# Swapping side chains on a minibinder for a DUF547 protein

The target is a DUF547 domain-containing protein from Bacteroidota.

Target sequence: MKITAHIILLTLLIMRGLAGEKVDGKFQGVNIIETSQQLLLQAKTREPTDSLVKVIERITEGDLTSQLTNDTYKKTFWINIYNAFTQVILTKNPDKYKNRGSLFGDKQINIAGQKLSLDDIEHGVLRHSKVKWSLGYINKLFPSSFEKKQRVDSLDYRIHFSLNCGAKSCPPIAFYNPEQLDKQLNMATRVYLQGEAEYNEKENRVALPATMGWFRKDFGGKKKMLELLHQLEIIPKSKQPAIEFKKYNWNLFLENYKAE

Starting minibinder: MSKEEIKALWKVKILKAAKAMSEDDIDDLEDVREEFKDKLKDMKKEKEREDGGDEEDDLDIDVMKMIIDLLEELIDYLEDNDDDDDDDDDD

Predicted starting complex, target first:
């Protein structure tokens, strides 16, 4: 793998801006969305990530509040962070994948004075404080003050087609940005479901990705799942096939980046 | 707050969940119950492997059992109403 001087220069310029240098008495704060994108890019290209991880660790709660002003910005940042840290953690130590409960549940991500797990980001922030085993039906009794402030206002089911936990069955990793987020999430949803849903017309059955069963309330139940499949033209609008859920392939696969 | 007070708060959440399941997934409540049973089985295996004694694990298991019990009651209720013969008495 070759790194051009052009890429190295761009990385250095981005890191200087991301460090929030003070210019002419003005503080040019860290752009945390760009930081999340750059960390994911460094993980993808196998470039060193330690410096960007330290920049992430210096992000304050004030930075989160001032830059993540709505769900579009919150989803963009936290999806990129989830995918980036999954890559960073498992690239450095793939053996952590042998104990997935620990991988997802351990507090491994330092940001805004908090120690967060991958589960905290997914179920706490991106799913509006869902109890992770509740199929989407139950919210946490006592989410932390940090989680209440930083979580999305409304759960967007399309996040399930954007989060990659390292498993073979996970959706492809994309670089999300706030200006294109809706288009990017719609594309992620369409591409994943068109590739993974298995419609059997003769039996009038459709087999869906396991995650739609694990988080069925996030999708509004099987009735709303059928409506989505109709909108995506995966099943004919005249048909109401029985839904079943596919098995999940947990084999480790870290190179599942969306093709450009 | 005591364990009993926490369980009472969970019961409120579980009842709200049952209402949502009835509205969203009434035709598939048996599938929902089986998914919770599978998760409960996984929780019990994880607890045994870790020398189970974690009080949070015990509470999660108890809450899961309450969800399953409520689902079984709901399914039984709906089956009884579906099986009711509303035909008249002039057989």
């Amino acid at each position: 793998m070759k790194i051009t001087a052009h890429i190295i220069l761009l990385t250095l310029l981005i890191m200087r801006g991301l460090a929030g240098e003070k210019v002419d008495g003005k503080f040019q704060g860290v752009n945390i969305i760009e930081t999340s994108q750059q960390l994911l890019l460094q993980a993808k290209t196998r470039e060193p990530t330690d410096s960007l991880v330290k920049v992430i660790e210096r992000i304050t709660e004030g930075d989160l509040t001032s830059q993540l002003t709505n769900d579009t910005y919150k989803k963009t940042f936290w999806i990129n962070i989830y995918n980036a840290f999954t890559q960073v953690i498992l690239t450095k130590n793939p053996d952590k994948y042998k104990n997935r409960g620990s991988l997802f549940g351990d507090k491994q991500i330092n940001i805004a004075g908090q120690k967060l797990s991958l589960d905290d980001i997914e179920h706490g922030v991106l799913r509006h404080s869902k109890v992770k085993w509740s199929l989407g039906y139950i919210n946490k009794l006592f989410p932390s003050s940090f989680e209440k402030k930083q979580r999305v206002d409304s759960l967007d089911y399309r996040i399930h087609f954007s989060l990659n936990c390292g498993a073979k069955s996970c959706p492809p990793i994309a670089f999300y940005n706030p200006e294109q987020l809706d288009k990017q999430l719609n594309m992620a949803t369409r591409v994943y479901l068109q590739g993974e849903a298995e419609y059997n017309e003769k039996e009038n059955r459709v087999a869906l990705p396991a995650t739609m069963g694990w988080f069925r309330k996030d999708f509004g139940g099987k009735k709303k799942m059928l409506e989505l499949l109709h909108q995506l033209e995966i099943i004919p609008k005249s048909k109401q096939p029985a839904i079943e859920f596919k098995k999940y392939n947990w084999n480790l696969f870290l190179e599942n980046y969306k093709a450009e | 707050m005591s364990k009993e007070e926490i369980k009472a708060l969970w019961k409120v959440k579980i009842l709200k969940a049952a209402k949502a399941m009835s509205e969203d997934d009434i035709d598939d409540l048996e599938d929902v119950r089986e998914e919770f049973k599978d998760k409960l089985k996984d929780m019990k295996k994880e607890k045994e492997r870790e020398d189970g004694g974690d009080e949070e694990d015990d509470l999660d298991i108890d809450v899961m059992k309450m969800i399953i019990d409520l689902l079984e009651e709901l399914i039984d209720y709906l089956e009884d109403n579906d099986d009711d013969d509303d035909d008249d008495d002039d057989d």

Every structure here is predicted, and every verdict on binding is computed from those structures rather than measured.

## Around the target's W133 and Y137

The first design makes the swap F36→H on the binder's second helix, where F36 rests against the target's loop residues W133, S134 and L135. With F36→H introduced, predicted affinity falls sharply. The binder can no longer be placed on the target with confidence. Histidine is smaller and more polar than phenylalanine, and probably a poor partner for this greasy stretch.

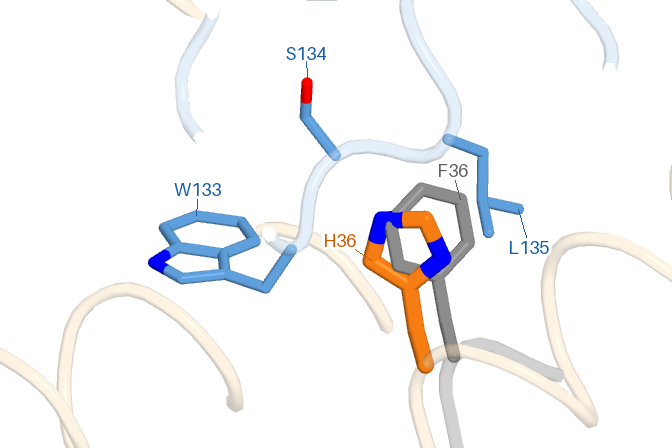
F36→H laid onto the earlier pose, with the old side chain in gray, the new one in orange and target residues W133, S134 and L135 in blue. Throughout, dashed lines are the polar contacts of just the one model drawn; the description keeps to bonds found in a majority of the models.

D60→W changes a binder loop residue that only grazes the target's W133. The binder with D60→W is a comparable hit to the running best in the predictions, so the swap is not kept. W60 does settle against W133, but the first helix gives up some packing on the target's Y137 and I138 while finding other contacts. The gains and losses may cancel.

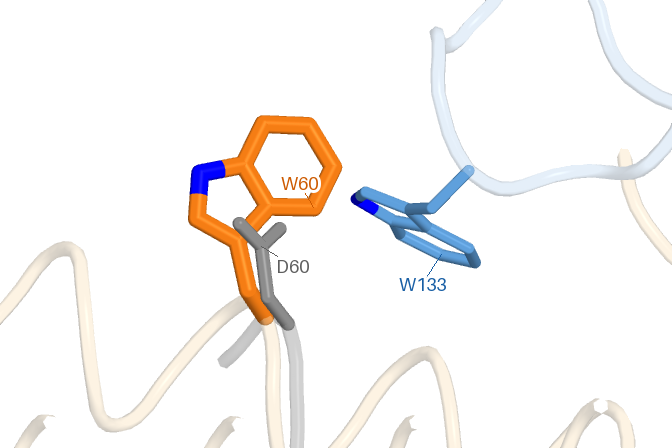
D60→W beside target residue W133.

On the binder's first helix, M21 leans on the target's Y137. M21→F, applied to this binder, yields a much looser predicted binder. No reliable pose emerges. Pairing two aromatic rings can work well, but a rigid ring may not fit where flexible methionine does.

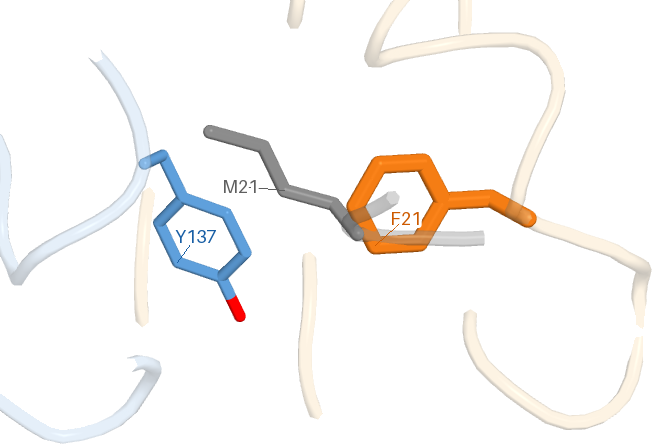
M21→F laid onto the earlier pose, with target residue Y137.

M21→I replaces the same methionine next to Y137 with a shorter, branched side chain. M21→I versus the running best: stronger in the prediction, and the swap is carried forward. I21 still touches Y137, and the binder's D24 gains a hydrogen bond to that tyrosine, although its I67 leaves the target's I138. Compact isoleucine may seat the tyrosine ring more favorably.

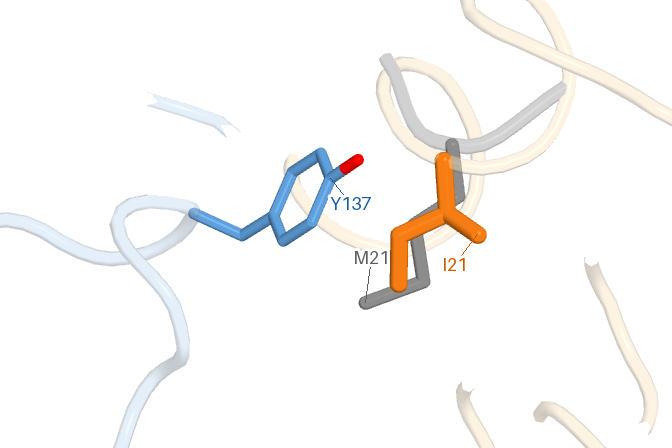
M21→I beside target residue Y137.

## Along the target's loop, from V131 to L141

K13→L alters a first-helix lysine that lies against the target's I138 and L141. Summary for K13→L: a large predicted setback. The modelled complex is too uncertain to show why. Leucine looks like a natural match for two hydrophobic neighbors, but lysine's longer reach or charged tip may matter here.

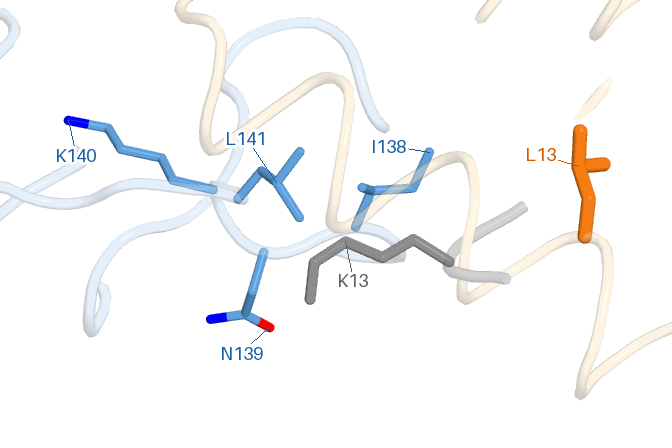
K13→L laid onto the earlier pose, with target residues I138, N139, K140 and L141.

On the second helix, the binder's K39 touches the target's L135. With K39→I introduced, expected affinity drops steeply. There is no trustworthy pose to inspect. Isoleucine removes the charge and shortens the side chain, and either change could be responsible.

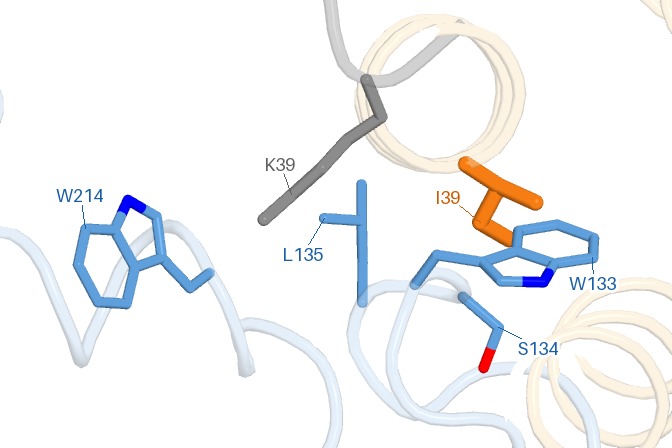
K39→I laid onto the earlier pose, with target residues W133, S134, L135 and W214.

W10→A trims a first-helix tryptophan that spans the target's V131, I138 and L141. The binder with W10→A is predicted to be a far weaker hit than the running best. A10 hardly reaches L141, and the binder's L9, K13 and F36 also lose packing. New contacts with the target's F142 apparently cannot replace the broad surface of the tryptophan ring.

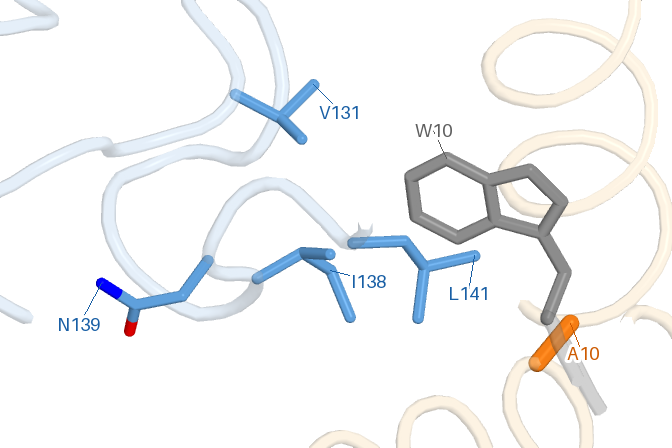
W10→A with target residues V131, I138, N139 and L141.

The binder's V32, on the second helix, sits against the target's R216. V32→Y yields a binder computed to be about equivalent to the running best, so valine stays. Y32 touches the target's L135, Y137 and R216 and forms a hydrogen bond to Y137, while a salt bridge to R216 passes from the binder's D28 to D31. There seems to be room for a ring, but the contacts do not explain why it brings no gain.

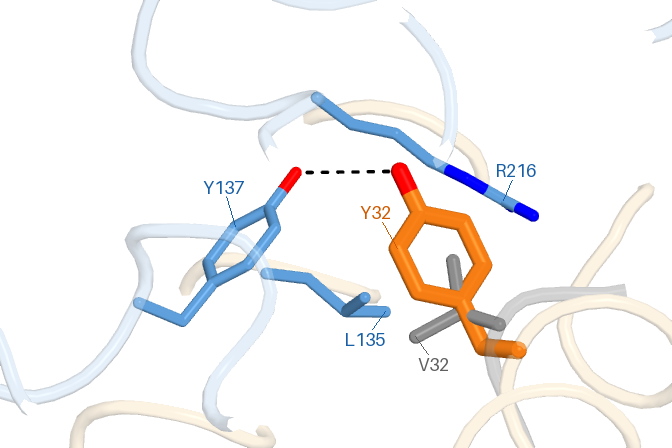
V32→Y with target residues L135, Y137 and R216.

K39→M returns to the binder lysine beside the target's L135, this time with an unbranched replacement. K39→M versus the running best: much weaker, as modelled. M39 reaches both W133 and L135, but the binder shifts, and its F36 and V63 come away from W133. Since isoleucine and methionine both fare badly, lysine's charged end may help set the binder's position.

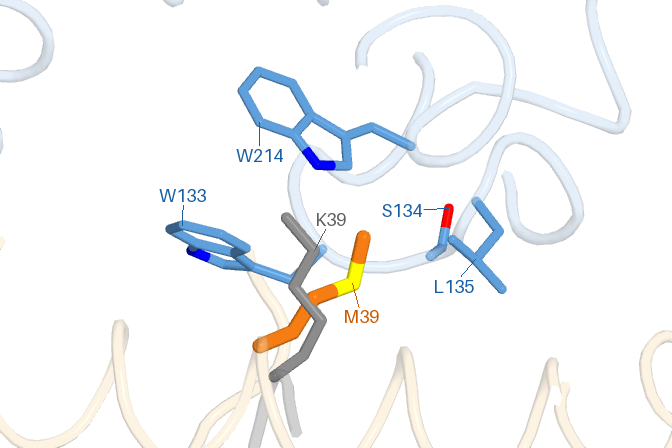
K39→M with target residues W133, S134, L135 and W214.

## The target's Y137 and nearby charges

I21→L exchanges the binder's isoleucine against Y137 for its isomer. Summary for I21→L: a major setback in predicted binding. L21 still meets Y137, but the tyrosine's hydrogen bond moves from the binder's D24 to D25, and D28 loses its salt bridge to the target's R216. Methionine, phenylalanine and leucine all trail isoleucine, which suggests that its shape, branched close to the backbone, matters more than hydrophobicity alone.

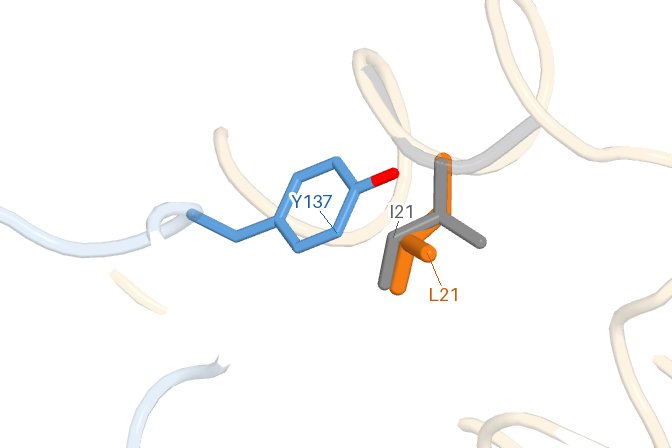
I21→L beside target residue Y137.

The binder's D28, on the second helix, forms salt bridges with the target's R216 and K222 and also lies against K222. With D28→T introduced, computed affinity falls a long way. The prediction gives no dependable arrangement of the two chains. A neutral threonine presumably cannot stand in for an acid beside these positive charges.

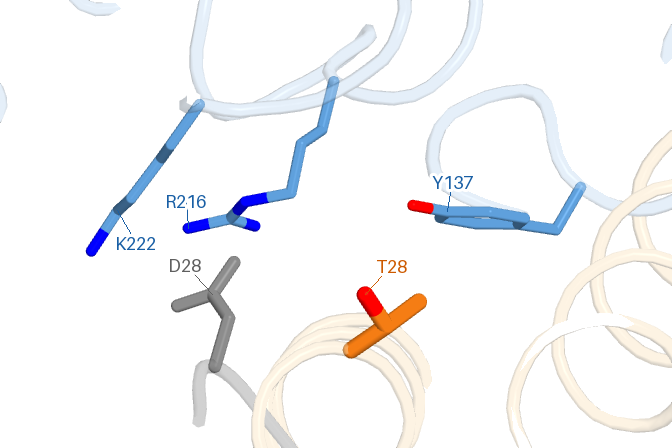
D28→T laid onto the earlier pose, with target residues Y137, R216 and K222.

## The target's L141 and L135

W10→H puts a smaller ring where the binder's tryptophan covers V131, I138 and L141 of the target. The binder with W10→H is a much weaker predicted hit than the running best. H10 holds on to L141 alone, and the binder's F36 loses the target's W133, just as it does with alanine at position 10. Together, these swaps suggest that the site needs a large hydrophobic surface.

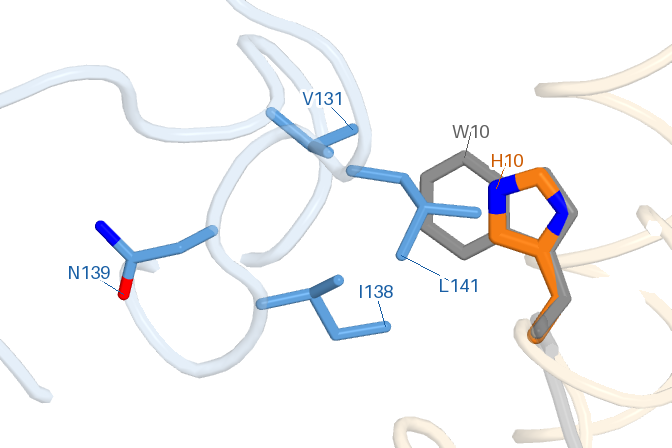
W10→H with target residues V131, I138, N139 and L141.

On the second helix, the binder's E35 rests against the target's L135. E35→M, applied to this binder, yields a tighter predicted binder and joins M21→I in the running best. M35 contacts both W133 and L135, and a flexible nonpolar chain likely suits that pair better than an acid does. Other contacts rearrange too: the salt bridge to the target's K222 passes from the binder's D28 to D25, and W10 lets go of the target's V131.

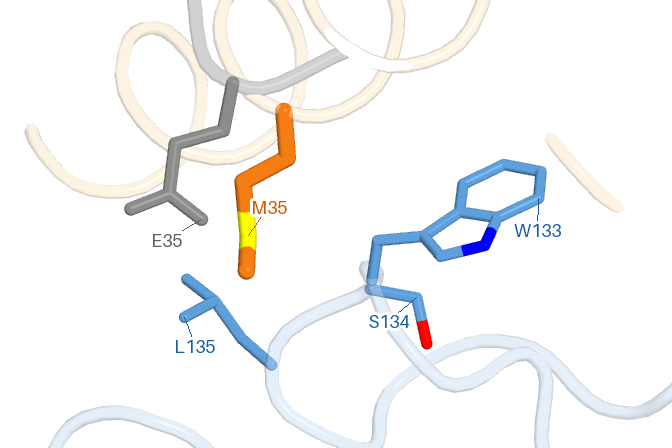
E35→M with the old binder laid onto the new pose, showing target residues W133, S134 and L135.

## Where the target's loop meets R216 and K217

A20→G removes the first-helix methyl group that touches the target's Y137. A20→G versus the running best: far weaker by prediction. G20 only brushes the target's K217. The binder's D24 loses both its hydrogen bond to Y137 and its salt bridge to K217, and Y137 bonds to D25 and D28 instead. Glycine may cost both a small piece of packing and some helix stability.

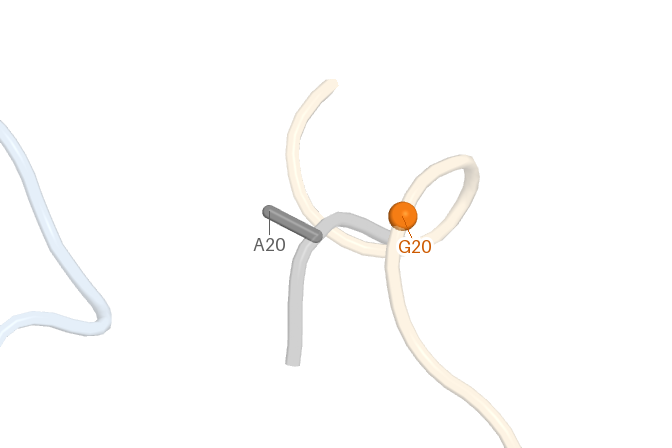
A20→G with the old binder laid onto the new pose and no target residue near enough to draw.

D31→A takes away a second-helix acid that forms a salt bridge with the target's R216. Summary for D31→A: a neutral change in predicted binding, and it is not kept. A31 makes only glancing contact with the target's L135. The bridge may be dispensable because the binder's D28 also pairs with R216.

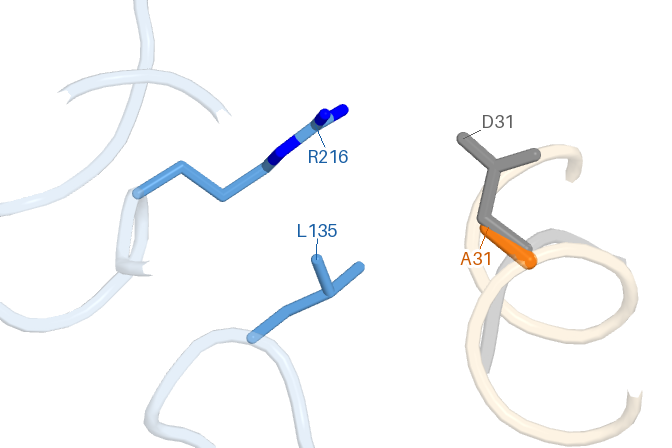
D31→A with target residues L135 and R216.

## The whole interface

The best design overall carries M21→I + E35→M. It is predicted to bind far better than the starting design, and its interface is modelled with confidence.

Final sequence: MSKEEIKALWKVKILKAAKAISEDDIDDLEDVREMFKDKLKDMKKEKEREDGGDEEDDLDIDVMKMIIDLLEELIDYLEDNDDDDDDDDDD

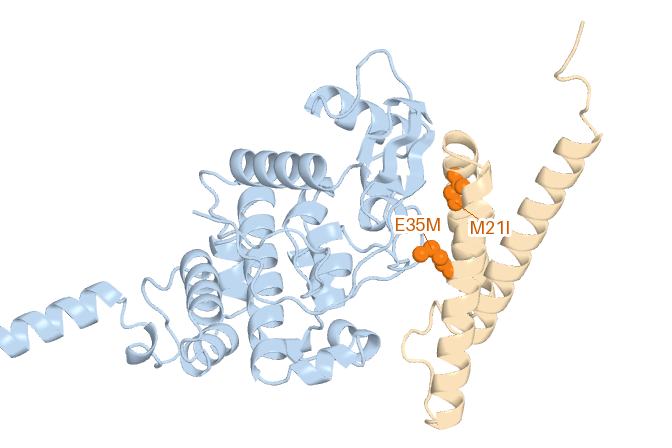
The final complex, with the target in pale blue, the binder in pale orange and the side chains from M21→I + E35→M as orange spheres.

The predictions favor a binder that covers the target's loop from W133 to F142 with closely fitted hydrophobic side chains. On the first helix, that means a large ring, W10, against I138 and L141, with small A20 and branched I21 against Y137. On the second helix, it means M35 against W133 and L135, and F36 against W133 and I138.

They also favor acids facing the target's R216, K217 and K222. The binder's D28 appears important, whereas D31 can be spared. D24 and D25 form salt bridges in the final model, though no swap tests either directly.

The swaps to avoid, by these predictions, are those that shrink the binder's W10 or A20, put histidine at 36 or threonine at 28, or place leucine or phenylalanine at 21. K13 and K39 are better left as lysines than given the hydrophobic replacements tried, even though both touch nonpolar residues. Adding a ring at 32 or 60 makes new contacts but brings no predicted gain.